# A nanobody against a peptidyl-prolyl cis-trans isomerase

The target isomerase, possibly one domain of it: MQIKKDSVVSLNYQMFDDSGELIDESQEPMVYLHGGYDGIFPQVEEALHGKTVGDKVDVTMEPEYAFGEYDDSLIRHEDIDLFPEDIEEGMMFEADDDESGESMVFTVKEIANGKVTLDGNHPLAGKTLRFAATVGAVRDASQEELEHGHAHDPEGHHHHH

The starting nanobody: QVQLQESGGGLVQAGGSLRLSCAVSGSNIFILYNGWYRQAPGKQREFVASIWYDGEIYYRDSVKGRFTISRDNAKNTVYLQMNSLKPEDTAVYYCNALTFEISGPFETELYWGQGTQVTVSS

Co-folded model of the target and the binder:
């Protein structure tokens, strides 16, 4: 069966950074609903269209198609007195944005000269990523999967709705 | 839905050792960051150690040399080996994980465990 709109696709994948280091790989096949349901990276979905079981894809995604460009405006320099006395480099915390009320995740990058440098960027921002995958299985989606807009785990792992 | 489960806490004599585990459950997840934090009664939660997707590791100064963070990617499990324990290490230990689901909606979320008690007697 070829991958088409409303296929449920099972993949084994590896993901690499721009230095060629392996940063993630599937432990169990990943499963997604194909056909514009935002179930997988768009460039990977495009490459998988029309493929069949055993086919391979190898897609390089520039930051704008992955986790975005690194944004220097998300760097904050704050007075150390605003933080608990035990703030440390490598610590991560959530804080609300003052205006939108949205939660943001910050990383403590540096503590020096009475200042704390915070980084609000996604950890993979600015990185080019390579996604290499092998098609493991292809089936038609169920009516329920189409109604929900996402695939259900076909292996019977405690997935209920 | 991502869930974190800590284990390995307990009562130990000063100078002893414990190994904490934090298993991250969920389908098709990429773990960008694992952290260990602790909270003693009447105190604010404090950072202990972290490990990032690229292998970078950080420790609070007071545990450096005594604690070792590690991760088994095949099991999505992070560990904290705690050696030379002191009474001041007594706290509830929490793990967290910053995760991204490879199969959409592609949102990045920070999840926390429920905590495990570590008690170090003198």
């Amino acid at each position: 069966m070829q991958i088409k709109k409303d296929s449920v696709v099972s993949l084994n994948y590896q993901m690499f950074d721009d230095s060629g280091e392996l940063i993630d790989e599937s432990q169990e096949p990943m499963v997604y609903l194909h056909g514009g349901y935002d179930g997988i990276f768009p460039q990977v979905e495009e490459a998988l269209h029309g493929k069949t079981v055993g086919d391979k894809v190898d897609v390089t995604m520039e930051p704008e198609y992955a986790f975005g460009e690194y944004d220097d405006s998300l760097i904050r320099h704050e007075d150390i007195d605003l933080f608990p006395e035990d703030i440390e480099e490598g610590m991560m915390f959530e804080a609300d944005d003052d205006e939108s009320g949205e939660s943001m995740v910050f990383t403590v990058k540096e503590i020096a000269n009475g200042k704390v440098t915070l980084d609000g960027n996604h950890p993979l921002a600015g990185k080019t990523l390579r996604f290499a995958a092998t098609v493991g299985a292809v089936r038609d989606a169920s009516q329920e999967e189409l109604e929900h807009g996402h695939a259900h785990d076909p292996e019977g792992h405690h997935h209920h709705h | 839905q991502v869930q974190l489960q800590e284990s390995g806490g307990g009562l130990v004599q000063a100078g002893g050792s414990l190994r904490l585990s934090c298993a991250v459950s969920g389908s098709n997840i990429f773990i960008l960051y694992n952290g260990w934090y602790r909270q003693a009664p009447g105190k604010q939660r404090e950072f202990v150690a972290s490990i990032w997707y690229d292998g970078e590791i950080y420790y609070r100064d007071s545990v450096k040399g005594r604690f070792t963070i590690s991760r088994d990617n095949a099991k999505n499990t992070v560990y904290l080996q705690m050696n030379s324990l002191k009474p001041e290490d007594t706290a509830v230990y929490y793990c967290n994980a910053l995760t991204f689901e490879i199969s959409g909606p592609f949102e990045t979320e920070l999840y926390w465990g429920q905590g495990t008690q570590v008690t170090v007697s003198s």

The nanobody meets a largely hydrophobic surface. Its CDR1 and CDR3 approach target Tyr13, Met30, Phe41 and Phe67, its framework and CDR2 lie along the target's Gly90–Met92 strand, and all three loops border the target's His122–Leu124 loop. Numbering is sequential along each chain, not by an antibody scheme.

All structures and binding outcomes here are computed, not measured. Each mutant is compared with the parent sequence, the best design so far.

## CDR3 and the Gly90 strand

Consider Phe106Tyr: predicted affinity falls relative to the parent sequence. The phenylalanine lies against target residues Asp38 to Phe41. Tyrosine hydrogen-bonds to the Phe41 backbone and reaches Phe67 but leaves Asp38 and Gly39, so the new bond apparently does not repay the rearrangement.

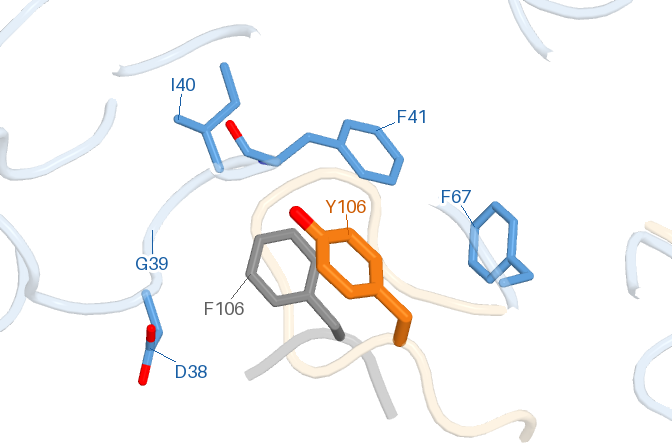
Phe106Tyr near target Asp38–Phe41 and Phe67, with the old side chain gray, the new one orange and target residues blue. Only one of the repeated predictions is pictured each time, with dashes for its possible hydrogen bonds; the text follows the consensus of the predictions, so the two can differ.

Ser50Gly is predicted to weaken binding. The serine hydroxyl bonds to the backbone of target Gly90, which glycine has no side chain to reach. Binder Trp52 picks up a bond there, but that seems an incomplete replacement.

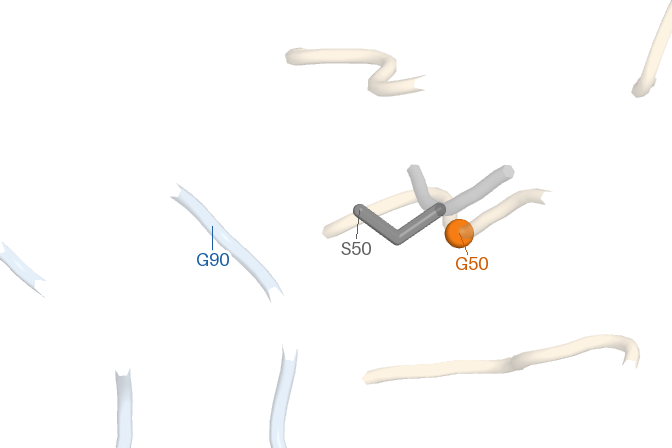
Ser50Gly beside target Gly90.

Together, Tyr33Ser, Leu98Pro and Phe106Ile would make binding weaker on this prediction. Ser33 loses the tyrosine's bond to target Gly90, Pro98 keeps target Met92 but not Pro123, and Ile106 finds no stable partner. The whole nanobody shifts, and no single substitution can be blamed.

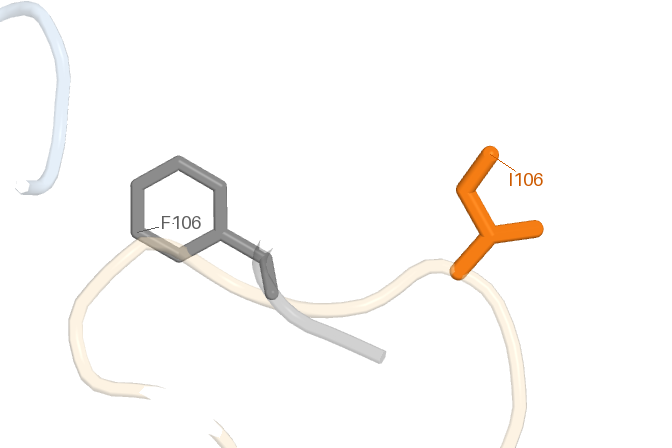
Phe106Ile, with the old binder laid onto the new pose and no target residue close enough to draw.

## CDR2 and the surfaces around it

Tyr53Gln is flagged as probably neutral for predicted affinity. The tyrosine rests on target Ile23 and Leu124, whereas glutamine only grazes them, suggesting that this packing contributes little.

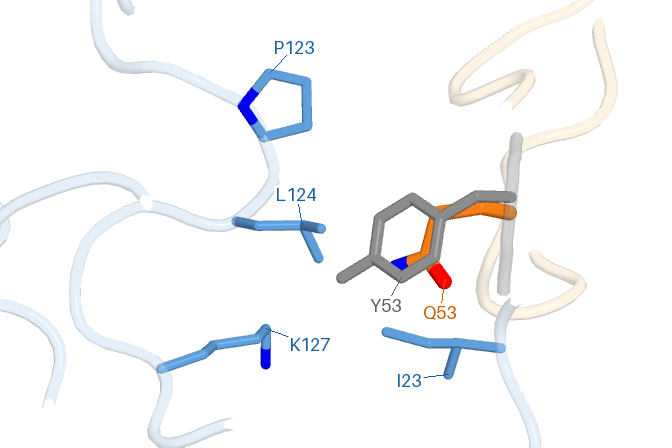
Tyr53Gln near target Ile23, Pro123, Leu124 and Lys127.

The combination of Trp52His, Phe106Gly and Leu110Arg seems to hurt predicted binding badly. Arg110 forms a salt bridge with target Glu94, and His52 bonds to target Gly90. But His52 gives up target Thr107 and Pro123, Gly106 vacates the Asp38–Phe41 patch, and the pose moves. The polar gains probably cannot cover so much lost aromatic packing.

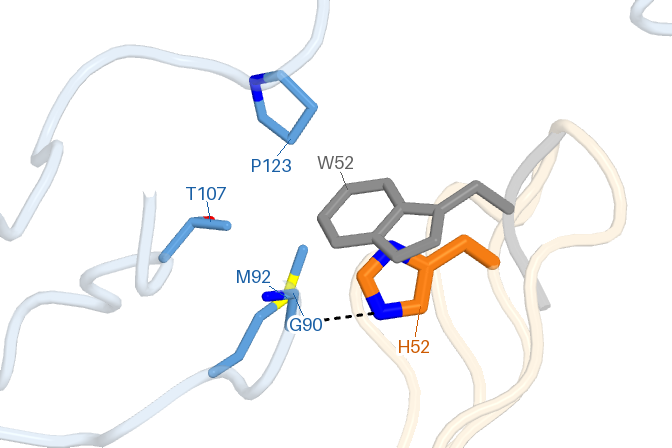
Trp52His with target Gly90, Met92, Thr107 and Pro123.

Now take Phe30Trp, Tyr53Leu and Tyr58His, which lower predicted affinity sharply. Trp30 adds hydrogen bonds to target Tyr13 and Asp24, trading Ile23 for Phe67. Leu53 keeps the tyrosine's partners, His58 loses target Glu89, and binder Leu32 slips off target Leu124. These modest changes do not readily explain so large a drop.

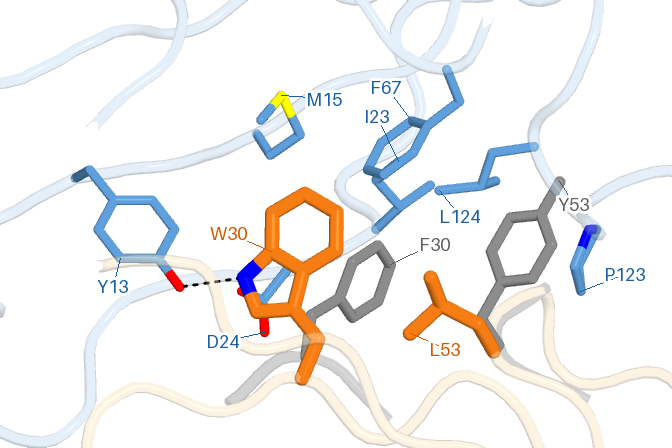
Phe30Trp and Tyr53Leu among target Tyr13, Met15, Ile23, Asp24, Phe67 and Leu124.

The calculation leaves binding about unchanged for Ser50Asn. Asparagine preserves the bond to the target's Gly90 backbone, although binder Tyr37 and Phe47 lose some packing nearby. Set beside the glycine mutant, this suggests that position 50 needs a hydrogen-bonding side chain, not specifically serine.

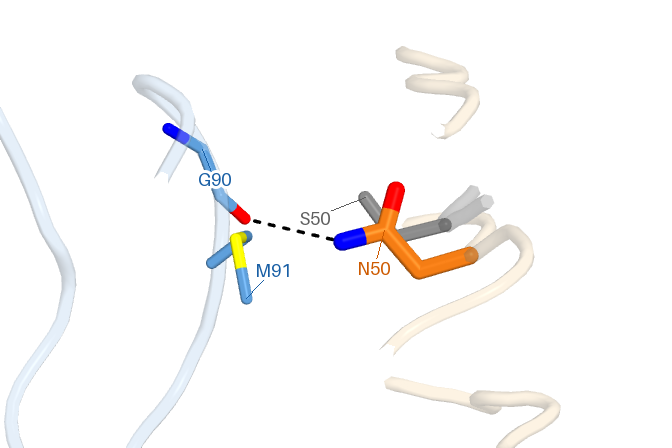
Ser50Asn beside target Gly90 and Met91.

On this prediction, Ile102Val in CDR3 would make little difference. Both branched side chains sit against target Tyr13, Met30 and Phe131, so isoleucine's extra carbon looks dispensable.

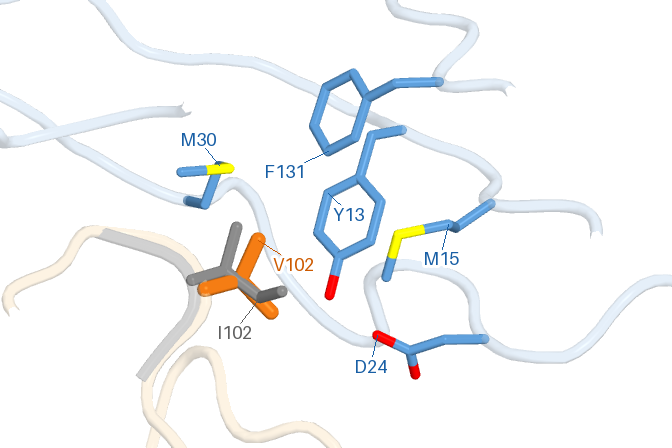
Ile102Val against target Tyr13, Met30 and Phe131.

Tyr53Trp registers as a likely neutral change in modelled affinity. The larger ring keeps target Ile23 and Leu124 and extends to Lys127, while binder Thr108 loses its bond to target His122. Extra bulk here brings no apparent net benefit.

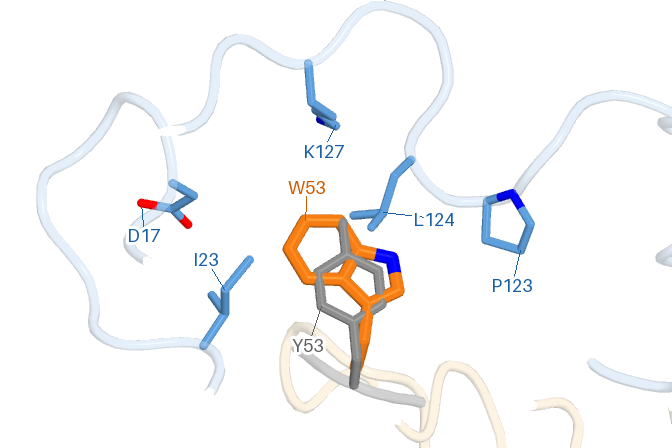
Tyr53Trp near target Ile23, Leu124 and Lys127.

## CDR1 and its neighbours

Tyr33Arg seems to hurt computed binding. Like tyrosine, arginine bonds to the target's Gly90 backbone and lies against Met92. However, binder Tyr37 loses both its packing on target Met91 and its bond to the Met92 backbone. A flexible, charged chain may support this strand pairing less well than a ring.

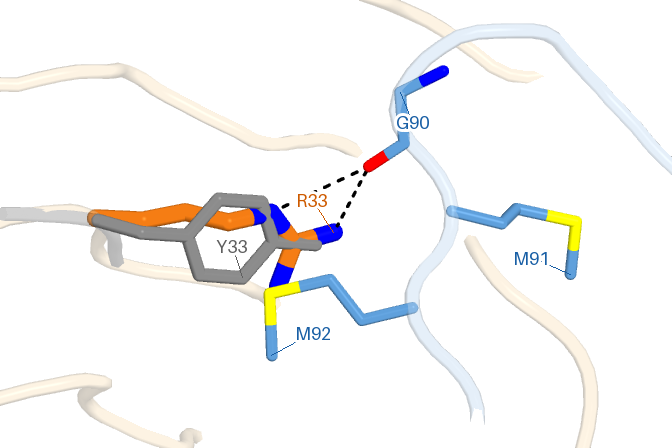
Tyr33Arg along target Gly90, Met91 and Met92.

With Asn28Met, predicted affinity drops. Methionine retains target Met30 and adds Val31, but in CDR3 Gly104 loses its backbone bond to target Gly39 and Phe100 leaves target Phe41. The longer side chain may disturb that loop, though the contacts do not establish the cause.

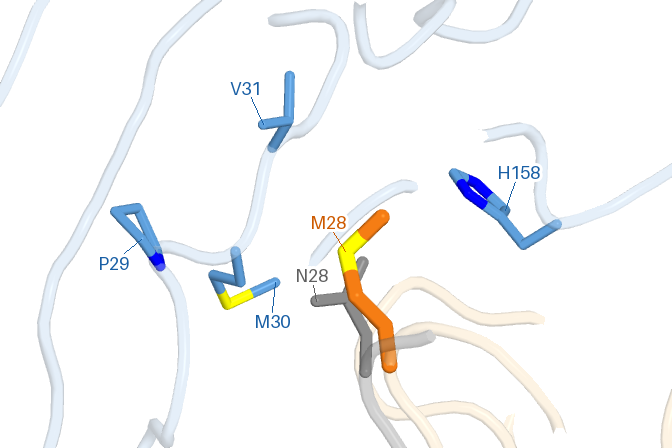
Asn28Met near target Pro29, Met30 and Val31.

Tyr33Pro, Tyr58Asn and Pro105Leu are jointly predicted to weaken binding. Asn58 still meets target Glu89 and Gly90, and Leu105 settles against target Asp38, but Pro33 abandons Gly90 and Met92. The pose shifts, and binder Leu32 loses target His122 and Leu124. Losing Tyr33 is a plausible cause, given the arginine mutant, but is not isolated here.

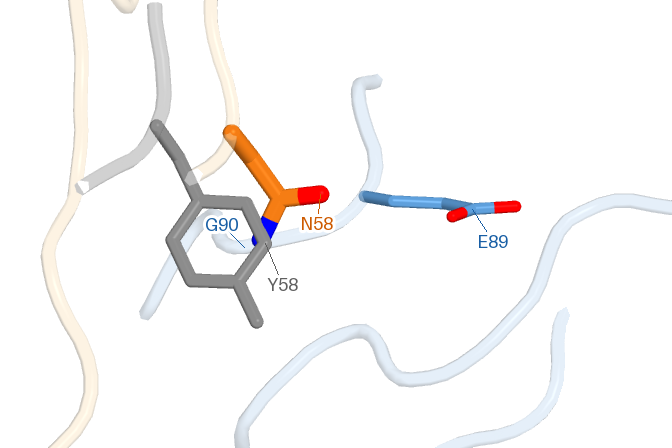
Tyr58Asn beside target Glu89 and Gly90.

## The Met92–Pro123 surface and the CDR3 tip

Trp52Phe would make binding stronger on this prediction, and it becomes the parent sequence. Phenylalanine keeps target Met92 and Thr107 and cedes Pro123 to binder Tyr53, so the smaller ring may let CDR2 seat better. Binder Asp61 also moves away from the like-charged target Glu88, but that happened with Tyr53Gln too, without benefit.

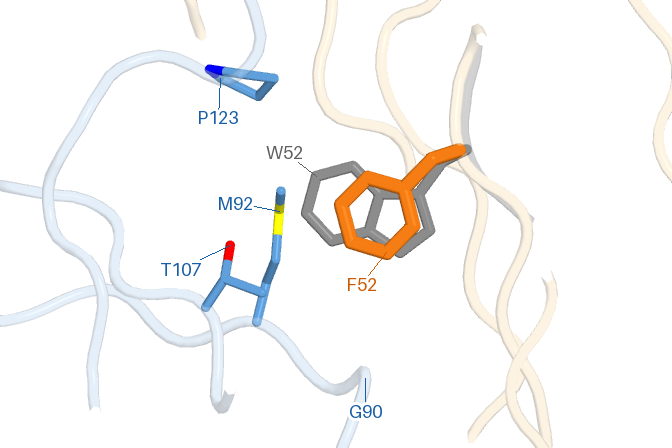
Trp52Phe with target Gly90, Met92, Thr107 and Pro123.

Ile102Val, now on the Phe52 background, again looks neutral for predicted affinity. Valine reaches the same target residues, Tyr13, Met30 and Phe131, and the parent sequence keeps isoleucine.

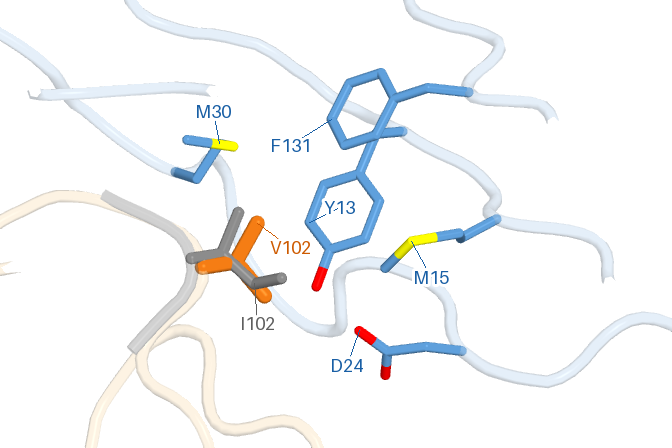
Ile102Val among target Tyr13, Met15, Asp24, Met30 and Phe131.

Glu101Pro, Ser103Ala and Gly104Arg together seem to help predicted binding, and all three are carried forward. Position 101 has no lasting target contact before or after, position 103 only brushes the surface, and Arg104 gives up the backbone bond to target Gly39.

The gains lie elsewhere. Binder Asn28 now meets target Tyr13 and bonds to the Glu28 backbone, while binder Pro105 takes over target Ile40 from Phe106. Proline may stiffen the loop, and the charge changes may suit this acidic target, but their contributions cannot be separated.

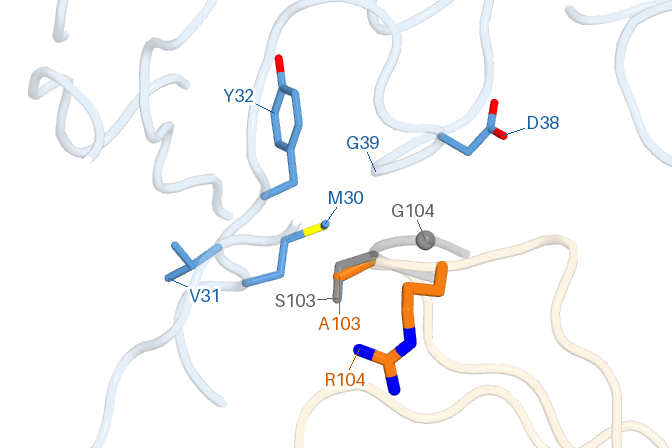
Ser103Ala and Gly104Arg near target Met30, Val31, Tyr32, Asp38 and Gly39.

## The three loops on the hydrophobic surface

Consider Asn28Asp, Phe52Val and Tyr53Asn: predicted affinity falls steeply. Asp28 lacks the amide hydrogen donor and loses the bonds to the backbone of target Glu28 and Pro29, along with packing on Tyr13. Val52 falls short of target Met92 and Thr107, and Asn53 only skims target Pro123 and Leu124. Any of these losses could contribute.

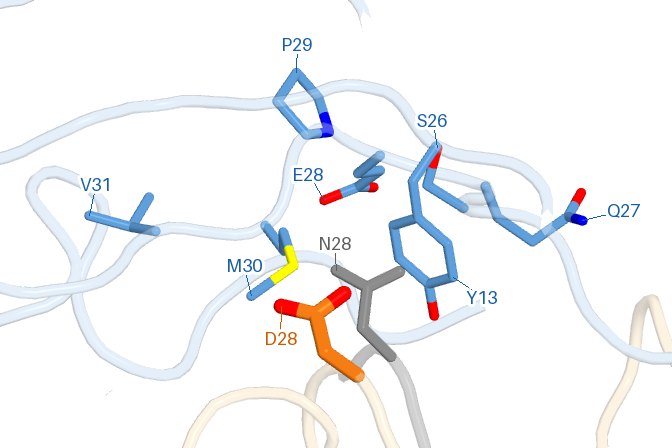
Asn28Asp near target Tyr13, Glu28, Pro29 and Met30.

Tyr53Phe is predicted to leave binding essentially as it is. The ring stays on target Pro123 and Leu124 and exchanges Ile23 for Lys127. The hydroxyl appears unnecessary, consistent with the earlier tolerance at this position.

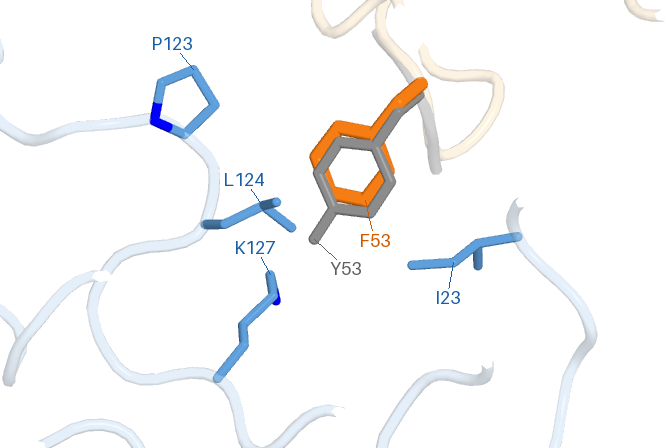
Tyr53Phe near target Ile23, Pro123, Leu124 and Lys127.

On this prediction, Tyr33His, Ile102Phe and Pro105Phe would make binding much weaker. His33 keeps the bond to the target's Gly90 backbone but loses the one to Met92. Phe102 spreads onto target Ile40 and Phe41, which Pro105 had covered, and Phe105 finds no stable contact. Binder Ser27 and Asn28 also lose their bonds to target Glu28. Crowding at the CDR3 tip is one possible reading, though His33 may share the blame.

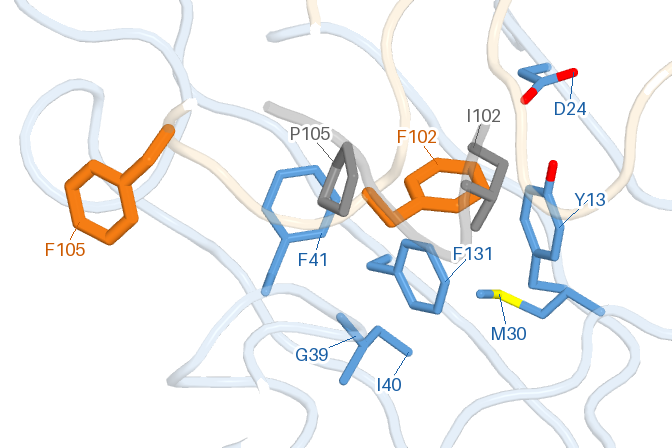
Ile102Phe and Pro105Phe near target Tyr13, Met30, Ile40, Phe41 and Phe131.

## What the target wants from a binder

The best design carries Trp52Phe, Glu101Pro, Ser103Ala and Gly104Arg. It is predicted to bind far better than the starting nanobody, with a confidently modelled interface.

Its sequence: QVQLQESGGGLVQAGGSLRLSCAVSGSNIFILYNGWYRQAPGKQREFVASIFYDGEIYYRDSVKGRFTISRDNAKNTVYLQMNSLKPEDTAVYYCNALTFPIARPFETELYWGQGTQVTVSS

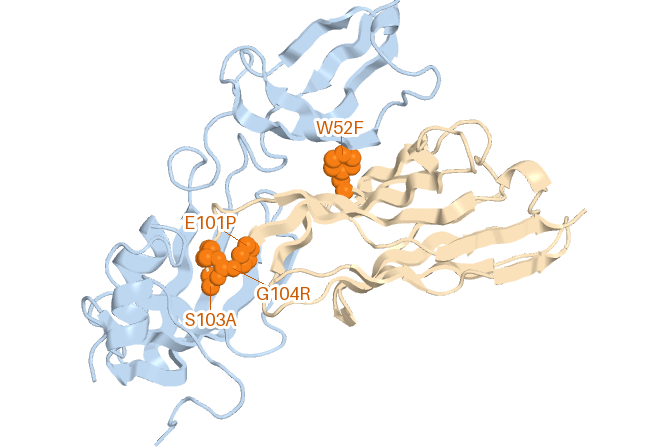
The final complex, with the target pale blue, the binder pale orange and side chains that differ from the start as orange spheres.

Along the target's Gly90–Met92 strand, the predictions favor side chains that hydrogen-bond to the backbone: tyrosine at binder position 33 and serine or asparagine at 50, with the untested Tyr37 alongside. Over target Met92 and Thr107, position 52 does better with phenylalanine than with tryptophan.

On the hydrophobic surface, they favor phenylalanine at binder position 106 and isoleucine or valine at 102, facing target Tyr13, Met30 and Phe131. The Pro101, Ala103 and Arg104 set is favored as a unit. Asn28 is worth keeping for its bonds to the target backbone, and Phe30, Leu32, Phe100 and Pro105 complete the modelled packing. Position 53 is permissive, accepting glutamine or another aromatic.

The predictions argue against glycine at 50, arginine at 33, methionine at 28 and tyrosine at 106, and against stripping several ring side chains at once. A new hydrogen bond or salt bridge is not enough reason to keep a substitution when the packing around it suffers.